User: How can an antibody grip a surface where acidic and basic side chains sit close together across helices and loops? The target is a head-tail connector protein from Alphaproteobacteria.

Target sequence: MTDLSALKLHLRLDADDTSEDTLLEAKLAAATAMARAYTGTSRTGPVRDEAILKIAAELYENREADAAPVEALRLLDPFRNWTFG

Starting antibody Fv: VH: DVQLQESGPSLVKPSQTLSLTCSVTGDSISRKLWSWIRKFPGNRLEYMGYVRSKKNKGYNPSLKSRISITRDTSKNQYYLDLNSVTTEDTATYYCANLNFGYWGQGTLVTVSA VL: DIVLTQSPATLSVTPGNSVSLSCRASQSIGTYLHWYQQKSHESPRLLIKYASLSMSGIPSRFSGSGSGTDFTLSINSVETEDFGMYFCQQDSGELDTFGGGTKLEIK

Modelled complex:
């Protein structure tokens, strides 16, 4: 599961520092939506969760980010377009 | 394109403070984690510490009493201060953002009497 | 402190042959292990993030594997431009650490 505490750990932010929680939750939501759009599915799993963390971290650290980082997309590729679609 | 450039003295006497500046161009330093790393003779790398903000800094325990890393967002720069240097602090010093793979060219600082 | 132990310290290889470089962590770091190449008089170059994810522009002959405590960088069909130092780095704990490096040199 990707959540706020996992994102803070990934970014090396203090768990007790809640000053940016609303921003970080918005980045997680955006990252989840990007993963869904890229794969065409909402299936969960450890690999998808890791990709979402990487996307959310990119969106947080790079104000001009407009795409998921390549390493996140590579994690999502096995799930892409394999549904009955 | 993002570039990092170290600047500061190349020669420092023992017991003095080593002060270096990293100038970052092509991106804002806000929200990103900015590090200092040094490479000793013999190719050993040592992570010295990082700064993201006043509340989010970390220092290598072996240096904690001597090191300070600070930033100035208006200049888009961050800094290393290493107090009470000895000849064992002779190294090539790099500024870096390891998450994005950005490194400066490195600057050799020699500590000798 | 999370200690990263790289082995061997030096690898001598004839171009065209394949090699594997080892990095072992003193405690589990999940996949928070990254690989760098550093040639003489150059800054380190990030090759692999998160144990196995090659950076854009890195030749396909480089690949990474592992999780937890044991990690490997593989170079298939080593080329002359590949000689130099290789470092692993972790960012799982409070502070980053680097391995001691492996020197890849011509046999």
């Amino acid at each position: 599961m990707t959540d706020l505490s996992a994102l803070k750990l990934h970014l090396r932010l203090d768990a007790d520092d809640t000053s940016e929680d609303t921003l970080l939750e918005a980045k997680l939501a955006a990252a989840t939506a990007m993963a869904r759009a890229y794969t065409g599915t909402s299936r969960t799993g450890p690999v998808r969760d890791e990709a979402i963390l990487k996307i959310a971290a990119e969106l947080y650290e790079n104000r001009e980010a407009d795409a998921a980082p390549v390493e996140a997309l590579r994690l999502l590729d096995p799930f892409r377009n394999w549904t009955f679609g | 394109d993002v570039q990092l450039q170290e600047s500061g003295p190349s020669l420092v006497k023992p017991s003095q403070t080593l002060s270096l500046t990293c100038s970052v161009t092509g991106d804002s330093i806000s929200r990103k984690l900015w590090s200092w790393i040094r490479k000793f003779p013999g190719n050993r790398l040592e992570y010295m510490g990082y700064v993201r903000s006043k509340k989010n800094k970390g220092y290598n325990p072996s240096l904690k009493s001597r090191i300070s890393i600070t930033r100035d967002t208006s200049k888009n720069q961050y800094y290393l201060d290493l107090n009470s240097v000895t000849t064992e602090d002779t190294a090539t010093y790099y500024c870096a953002n390891l998450n994005f793979g950005y490194w400066g060219q490195g600057t050799l600082v020699t500590v000798s009497a | 402190d999370i200690v990263l132990t790289q082995s061997p310290a030096t690898l001598s290889v004839t171009p065209g042959n394949s090699v594997s470089l080892s990095c072992r962590a003193s405690q589990s770091i999940g996949t928070y292990l990254h690989w760098y190449q550093q040639k003489s008089h150059e800054s380190p170059r990030l090759l692999i993030k998160y144990a196995s994810l090659s950076m854009s522009g890195i030749p396909s002959r480089f690949s990474g594997s592992g999780s937890g405590t044991d990690f490997t960088l593989s170079i298939n069909s080593v080329e002359t431009e590949d000689f130099g130092m290789y470092f692993c780095q972790q960012d799982s704990g409070e502070l980053d650490t680097f391995g001691g490096g492996t020197k890849l040199e011509i046999k």

Expert: A charge that attracts one residue may repel its neighbour, so placement matters. None of these binders has been made or tested; all structures and outcomes are computed. Numbering runs sequentially along each chain, not by an antibody scheme.

User: The first candidate has heavy S to I at position 30 and L to I at 33, plus light Y to F at 50 and D to M at 91. True or false: this costs binding.

Expert: True, predicted binding falls. In the starting design, light Y50 hydrogen-bonds to target H10, while heavy L33 and light D91 contact target R12. Phenylalanine cannot make that hydrogen bond, but without a reliable pose, no single edit takes the blame.

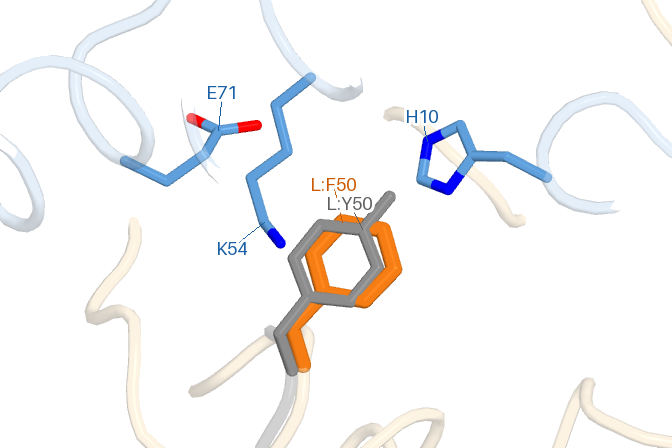
Light Y to F at position 50 is overlaid on the earlier pose, old side chain gray, new orange, and target H10, K54 and E71 blue. Only one of the repeated predictions is pictured each time, with dashes for its possible hydrogen bonds; a bond that most other predictions lack is treated as absent in the text.

User: Does heavy N to K at position 99 reduce binding?

Expert: No, it increases predicted binding and becomes the running best. In CDR-H3, a hydrogen bond to target E61 becomes a salt bridge, so charge pairing probably explains the gain. Light Y32 also picks up a hydrogen bond to target E50.

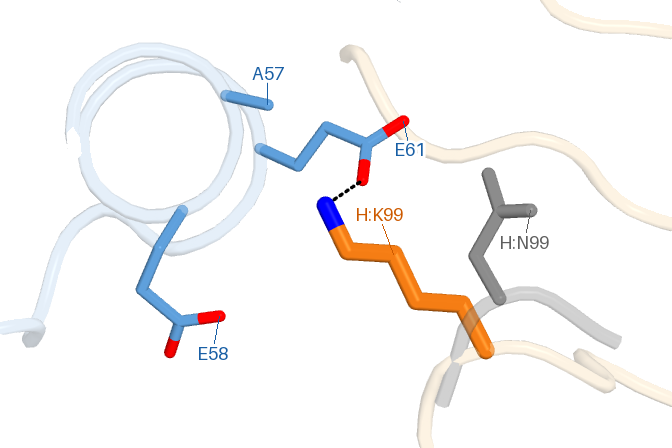
Heavy N to K at position 99 appears with target A57, E58 and E61.

User: Evaluate light Y to G at position 50 with D to P at 96: better, worse or equivalent?

Expert: A worse binder, as modelled. Glycine gives up the ring's packing against target K54 and E71. Proline touches target R12 but loses the salt bridge, although light D91 forms one instead. Either edit could be responsible.

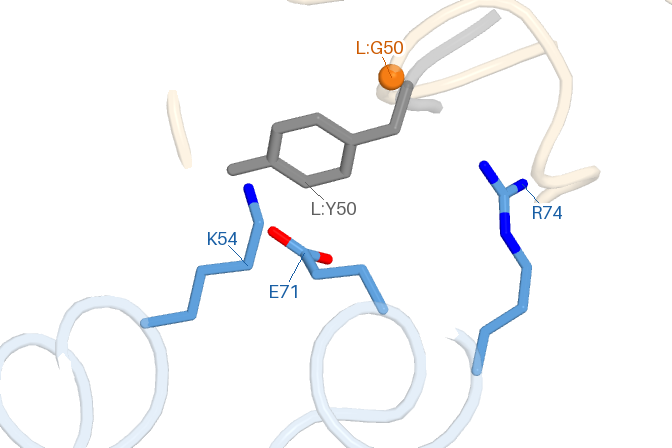
Light Y to G at position 50 appears with target K54, E71 and R74.

User: Are heavy S to K at position 30 and K to G at 32, plus light S to K at 92 and E to Y at 94, likely to hurt?

Expert: Yes, predicted binding suffers greatly. Glycine removes the heavy K32 side chain, which lies against target E61 and bonds to its backbone. That may matter, but no dependable pose emerges to separate the edits.

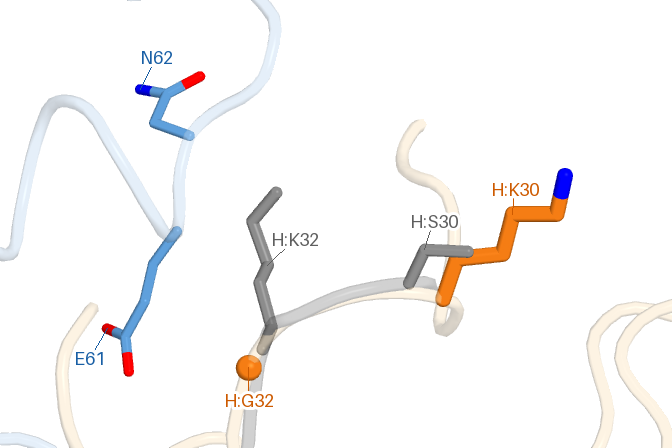
Heavy K to G at position 32 and S to K at 30 appear with target E61 and N62.

User: After heavy G to R at position 58 and light S to L at 54, does the antibody bind more or less avidly?

Expert: More avidly, by prediction, and both edits join the running best. Heavy R58 reaches from CDR-H2 to form a salt bridge with target D14, where glycine has no lasting contact. Light position 54 has none before or after, making arginine the likelier contributor.

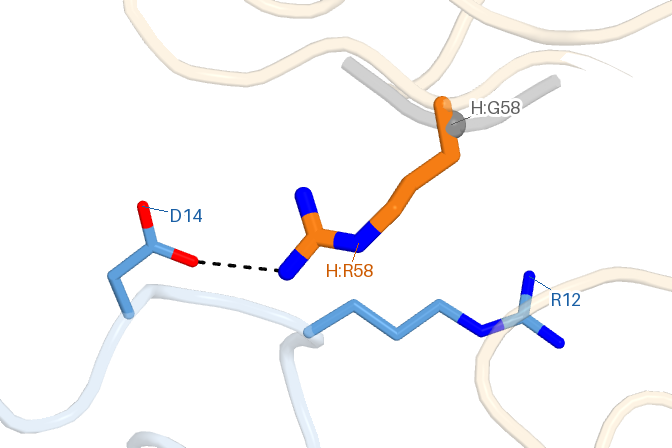
Heavy G to R at position 58 appears with target R12 and D14.

User: Is the binder improved by heavy K to Y at position 32 and F to L at 100?

Expert: It appears not; predicted binding worsens sharply. Tyrosine still rests on target E61 but loses the bond to its backbone, and leucine drops the contact with target E58. Heavy R31 also lets go of target Y60, suggesting wider disruption.

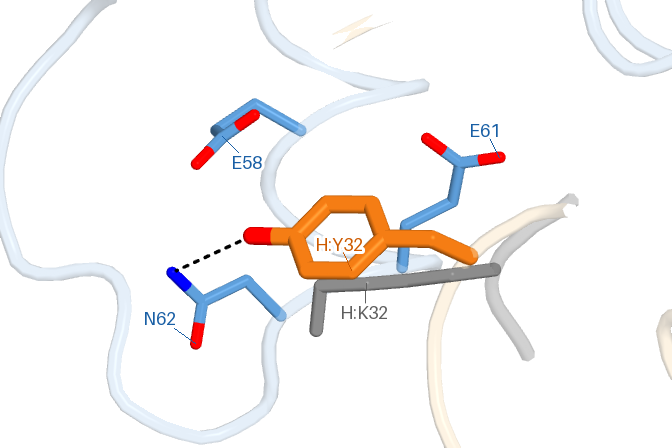
Heavy K to Y at position 32 appears with target E58, E61 and N62.

User: True or false: heavy N to L at position 56 with light E to G at 94 costs binding.

Expert: True, and the predicted loss is large. Heavy N56 bonds to the backbone of target R12, which leucine's side chain cannot do. Light E94 holds the same residue through its own backbone, which glycine might loosen. With no trustworthy pose, both explanations are tentative.

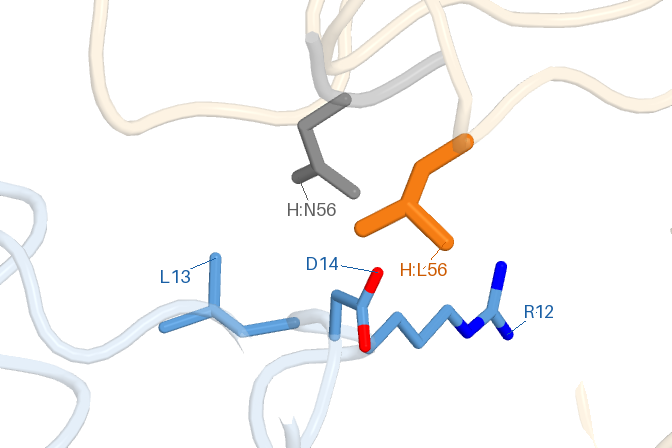
Heavy N to L at position 56 appears with target R12, L13 and D14.

User: Does heavy K to N at position 99, with light I to V at 29, L to D at 53 and D to S at 91, reduce binding?

Expert: Yes, predicted binding drops steeply. Heavy position 99 loses its salt bridge to target E61. Light D53 gains one with target K54 but gives up leucine's packing on target V70. Undoing the helpful lysine probably contributes.

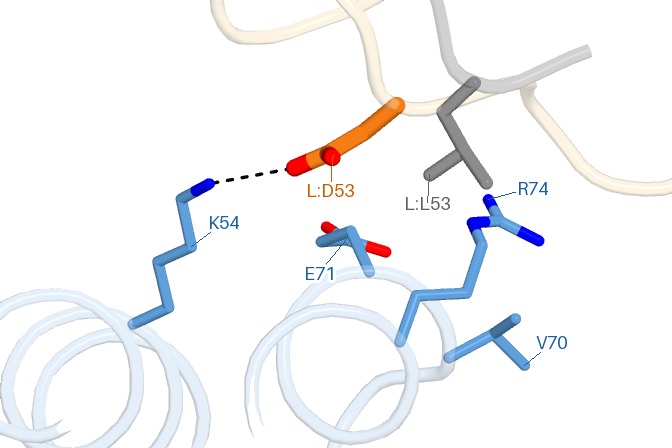
Light L to D at position 53 appears with target K54, V70, E71 and R74.

User: Evaluate light D to S at position 91 alone: better, worse or equivalent?

Expert: About equivalent in the predictions, so the running best keeps light D91. This CDR-L3 residue bonds to target R12 through its backbone, as serine also does. The previous candidate's loss therefore probably comes from its other edits.

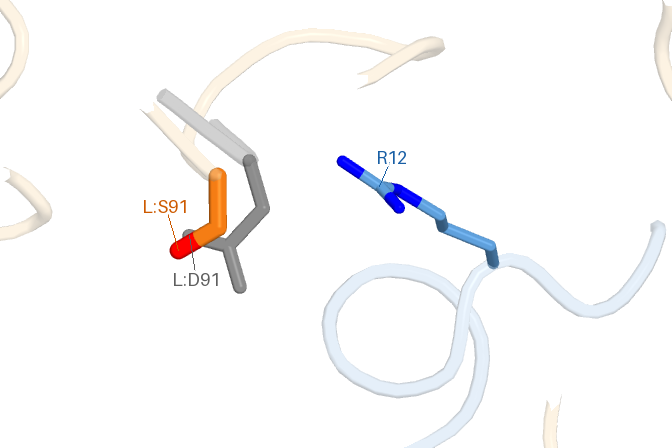
Light D to S at position 91 appears with target R12.

User: Is heavy F to Y at position 100, with light Y to R at 50, D to N at 91 and L to A at 95, likely to hurt?

Expert: Yes, it is predicted to hurt badly. Heavy Y100 adds a hydrogen bond to target E58, and light R50 pairs with target E50. However, that arginine sits near the positive target K54, and light Y32 loses contacts with target H10 and E50. These costs may outweigh the new bonds.

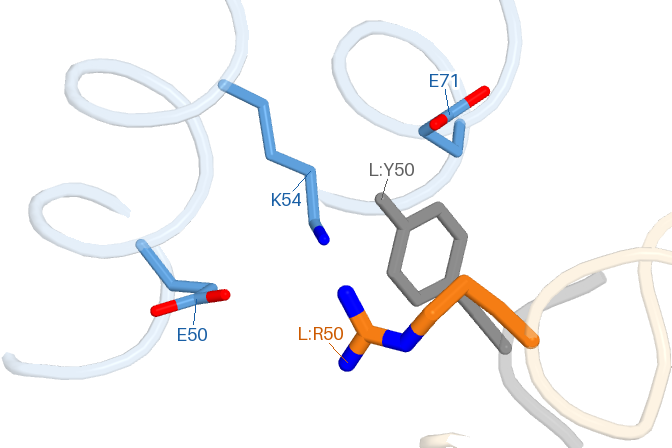
Light Y to R at position 50 appears with target E50, K54 and E71.

User: After heavy R to G at position 31 and light D to P at 91, is binding more or less avid?

Expert: Far less avid, as computed. Despite nearby positive charges, heavy R31 in CDR-H1 packs against target Y60 and R63 and bonds to the Y60 backbone. Glycine only grazes this patch. Proline keeps the backbone bond to target R12, so the heavy edit is the stronger suspect.

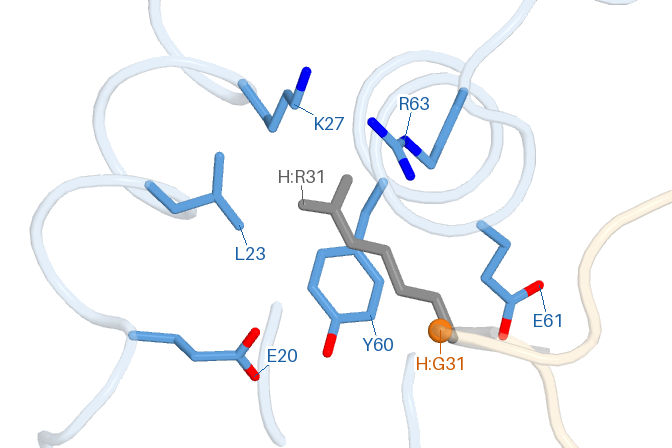
Heavy R to G at position 31 appears with target K27, Y60, E61 and R63.

User: Is the binder improved by heavy R to M at position 31 and R to P at 58, plus light Y to S at 32 and K to R at 49?

Expert: It appears not; modelled binding worsens. Methionine keeps packing against target Y60 but loses the hydrogen bond. The other edits remove salt bridges to target D14 and E71 and hydrogen bonds to target H10 and E50, so the cost may be shared.

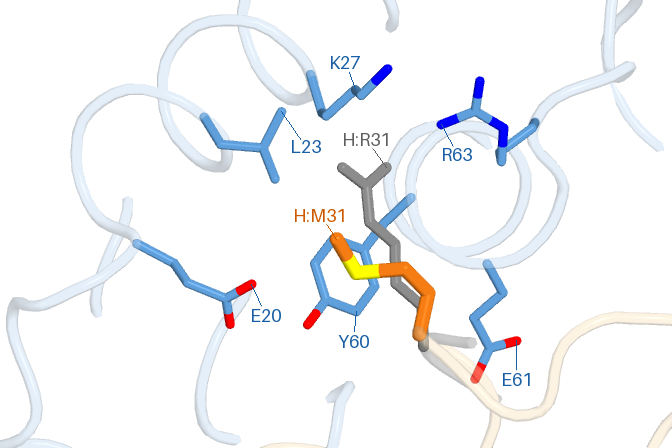
Heavy R to M at position 31 appears with target K27, Y60, E61 and R63.

User: True or false: heavy R to N at position 31 and Y to R at 50, plus light Y to E at 50 and D to V at 91, cost binding.

Expert: True, with a large predicted loss. Heavy N31 lacks the bond to target Y60, and heavy R50 puts positive charge beside target R12. Light E50 pairs with target K54 but approaches the negative target E71. Repulsion plausibly compounds the lost packing.

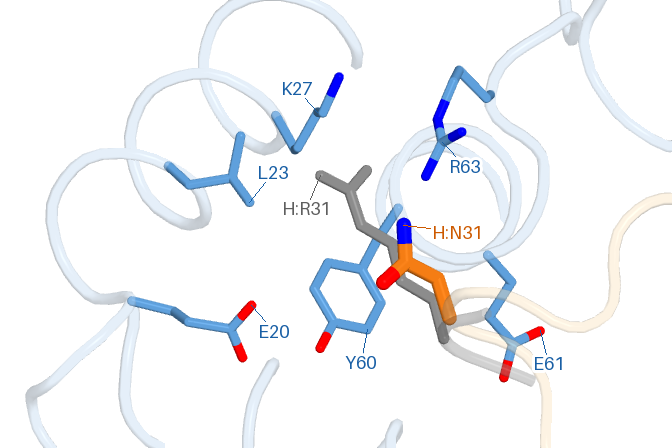
Heavy R to N at position 31 appears with target K27, Y60, E61 and R63.

User: Do heavy I to M at position 29 and S to G at 30, plus light S to K at 92 and E to Y at 94, reduce binding?

Expert: No, predicted binding rises, and all four enter the running best. Light Y94 keeps the backbone bond to target R12. Heavy R31 gains a backbone-to-backbone bond with target E61 as heavy K32 loses its bond there, and heavy R58 now bonds to the backbone of target R12. CDR-H1 may be settling differently, though no edit is isolated. Both light edits also occur in the fourth candidate, which casts suspicion on that candidate's heavy edits.

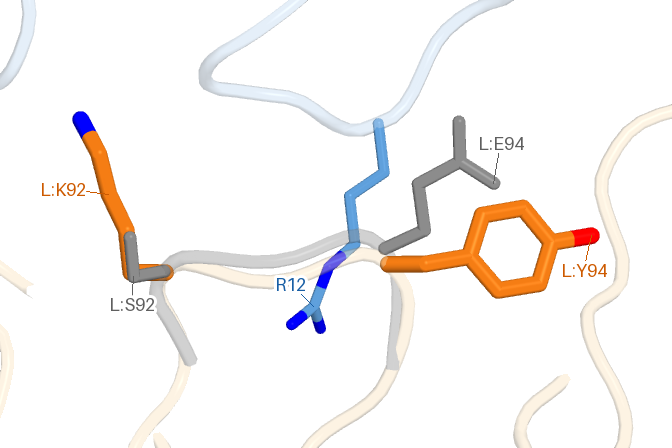
Light E to Y at position 94 and S to K at 92 appear with target R12.

User: After heavy R to F at position 52, is binding more or less avid?

Expert: Much less avid, by prediction. This CDR-H2 arginine bonds to the backbone of target L11, packs against target Y60 and forms a salt bridge with target E61. Phenylalanine can supply neither polar interaction, a likely explanation, although its own pose is uncertain.

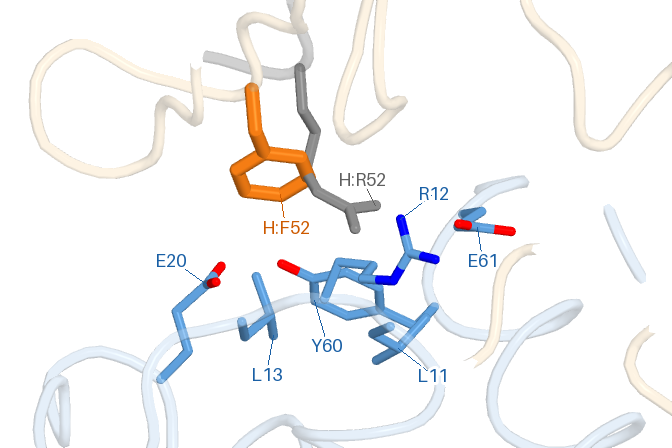
Heavy R to F at position 52 appears with target L11, R12, Y60 and E61.

User: Which design is best overall?

Expert: The fourteenth candidate, predicted to bind far better than the start. It carries heavy M29, G30, R58 and K99, and light L54, K92 and Y94.

Final sequence: VH: DVQLQESGPSLVKPSQTLSLTCSVTGDSMGRKLWSWIRKFPGNRLEYMGYVRSKKNKRYNPSLKSRISITRDTSKNQYYLDLNSVTTEDTATYYCANLKFGYWGQGTLVTVSA VL: DIVLTQSPATLSVTPGNSVSLSCRASQSIGTYLHWYQQKSHESPRLLIKYASLLMSGIPSRFSGSGSGTDFTLSINSVETEDFGMYFCQQDKGYLDTFGGGTKLEIK

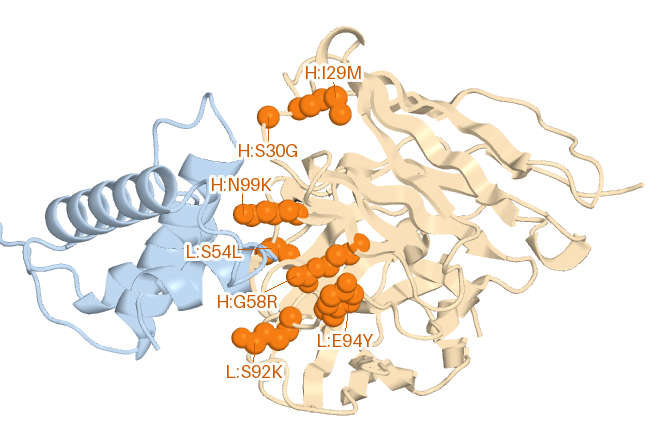
The final complex shows the target pale blue, the binder pale orange, and side chains differing from the start as orange spheres.

User: What does this target want from a binder?

Expert: The predictions favor positive side chains at heavy 52 and 99 around target E61, each supported by a single edit. They favor surrounding target R12 with aromatic heavy Y50, hydrogen-bonding heavy N56 and R58, acidic light D96, and the backbone of light 91, 93 and 94. At light 91, serine serves about as well as aspartate.

Less directly, they favor long, basic heavy R31 and K32 near target Y60 and E61, and rings at heavy 100, light 32 and light 50 against the helices. Basic light K49 and hydrophobic light L53 meet target E71. They argue against trimming these contact side chains, making heavy 52 or 56 nonpolar, or adding a salt bridge at the expense of packing beside a like charge.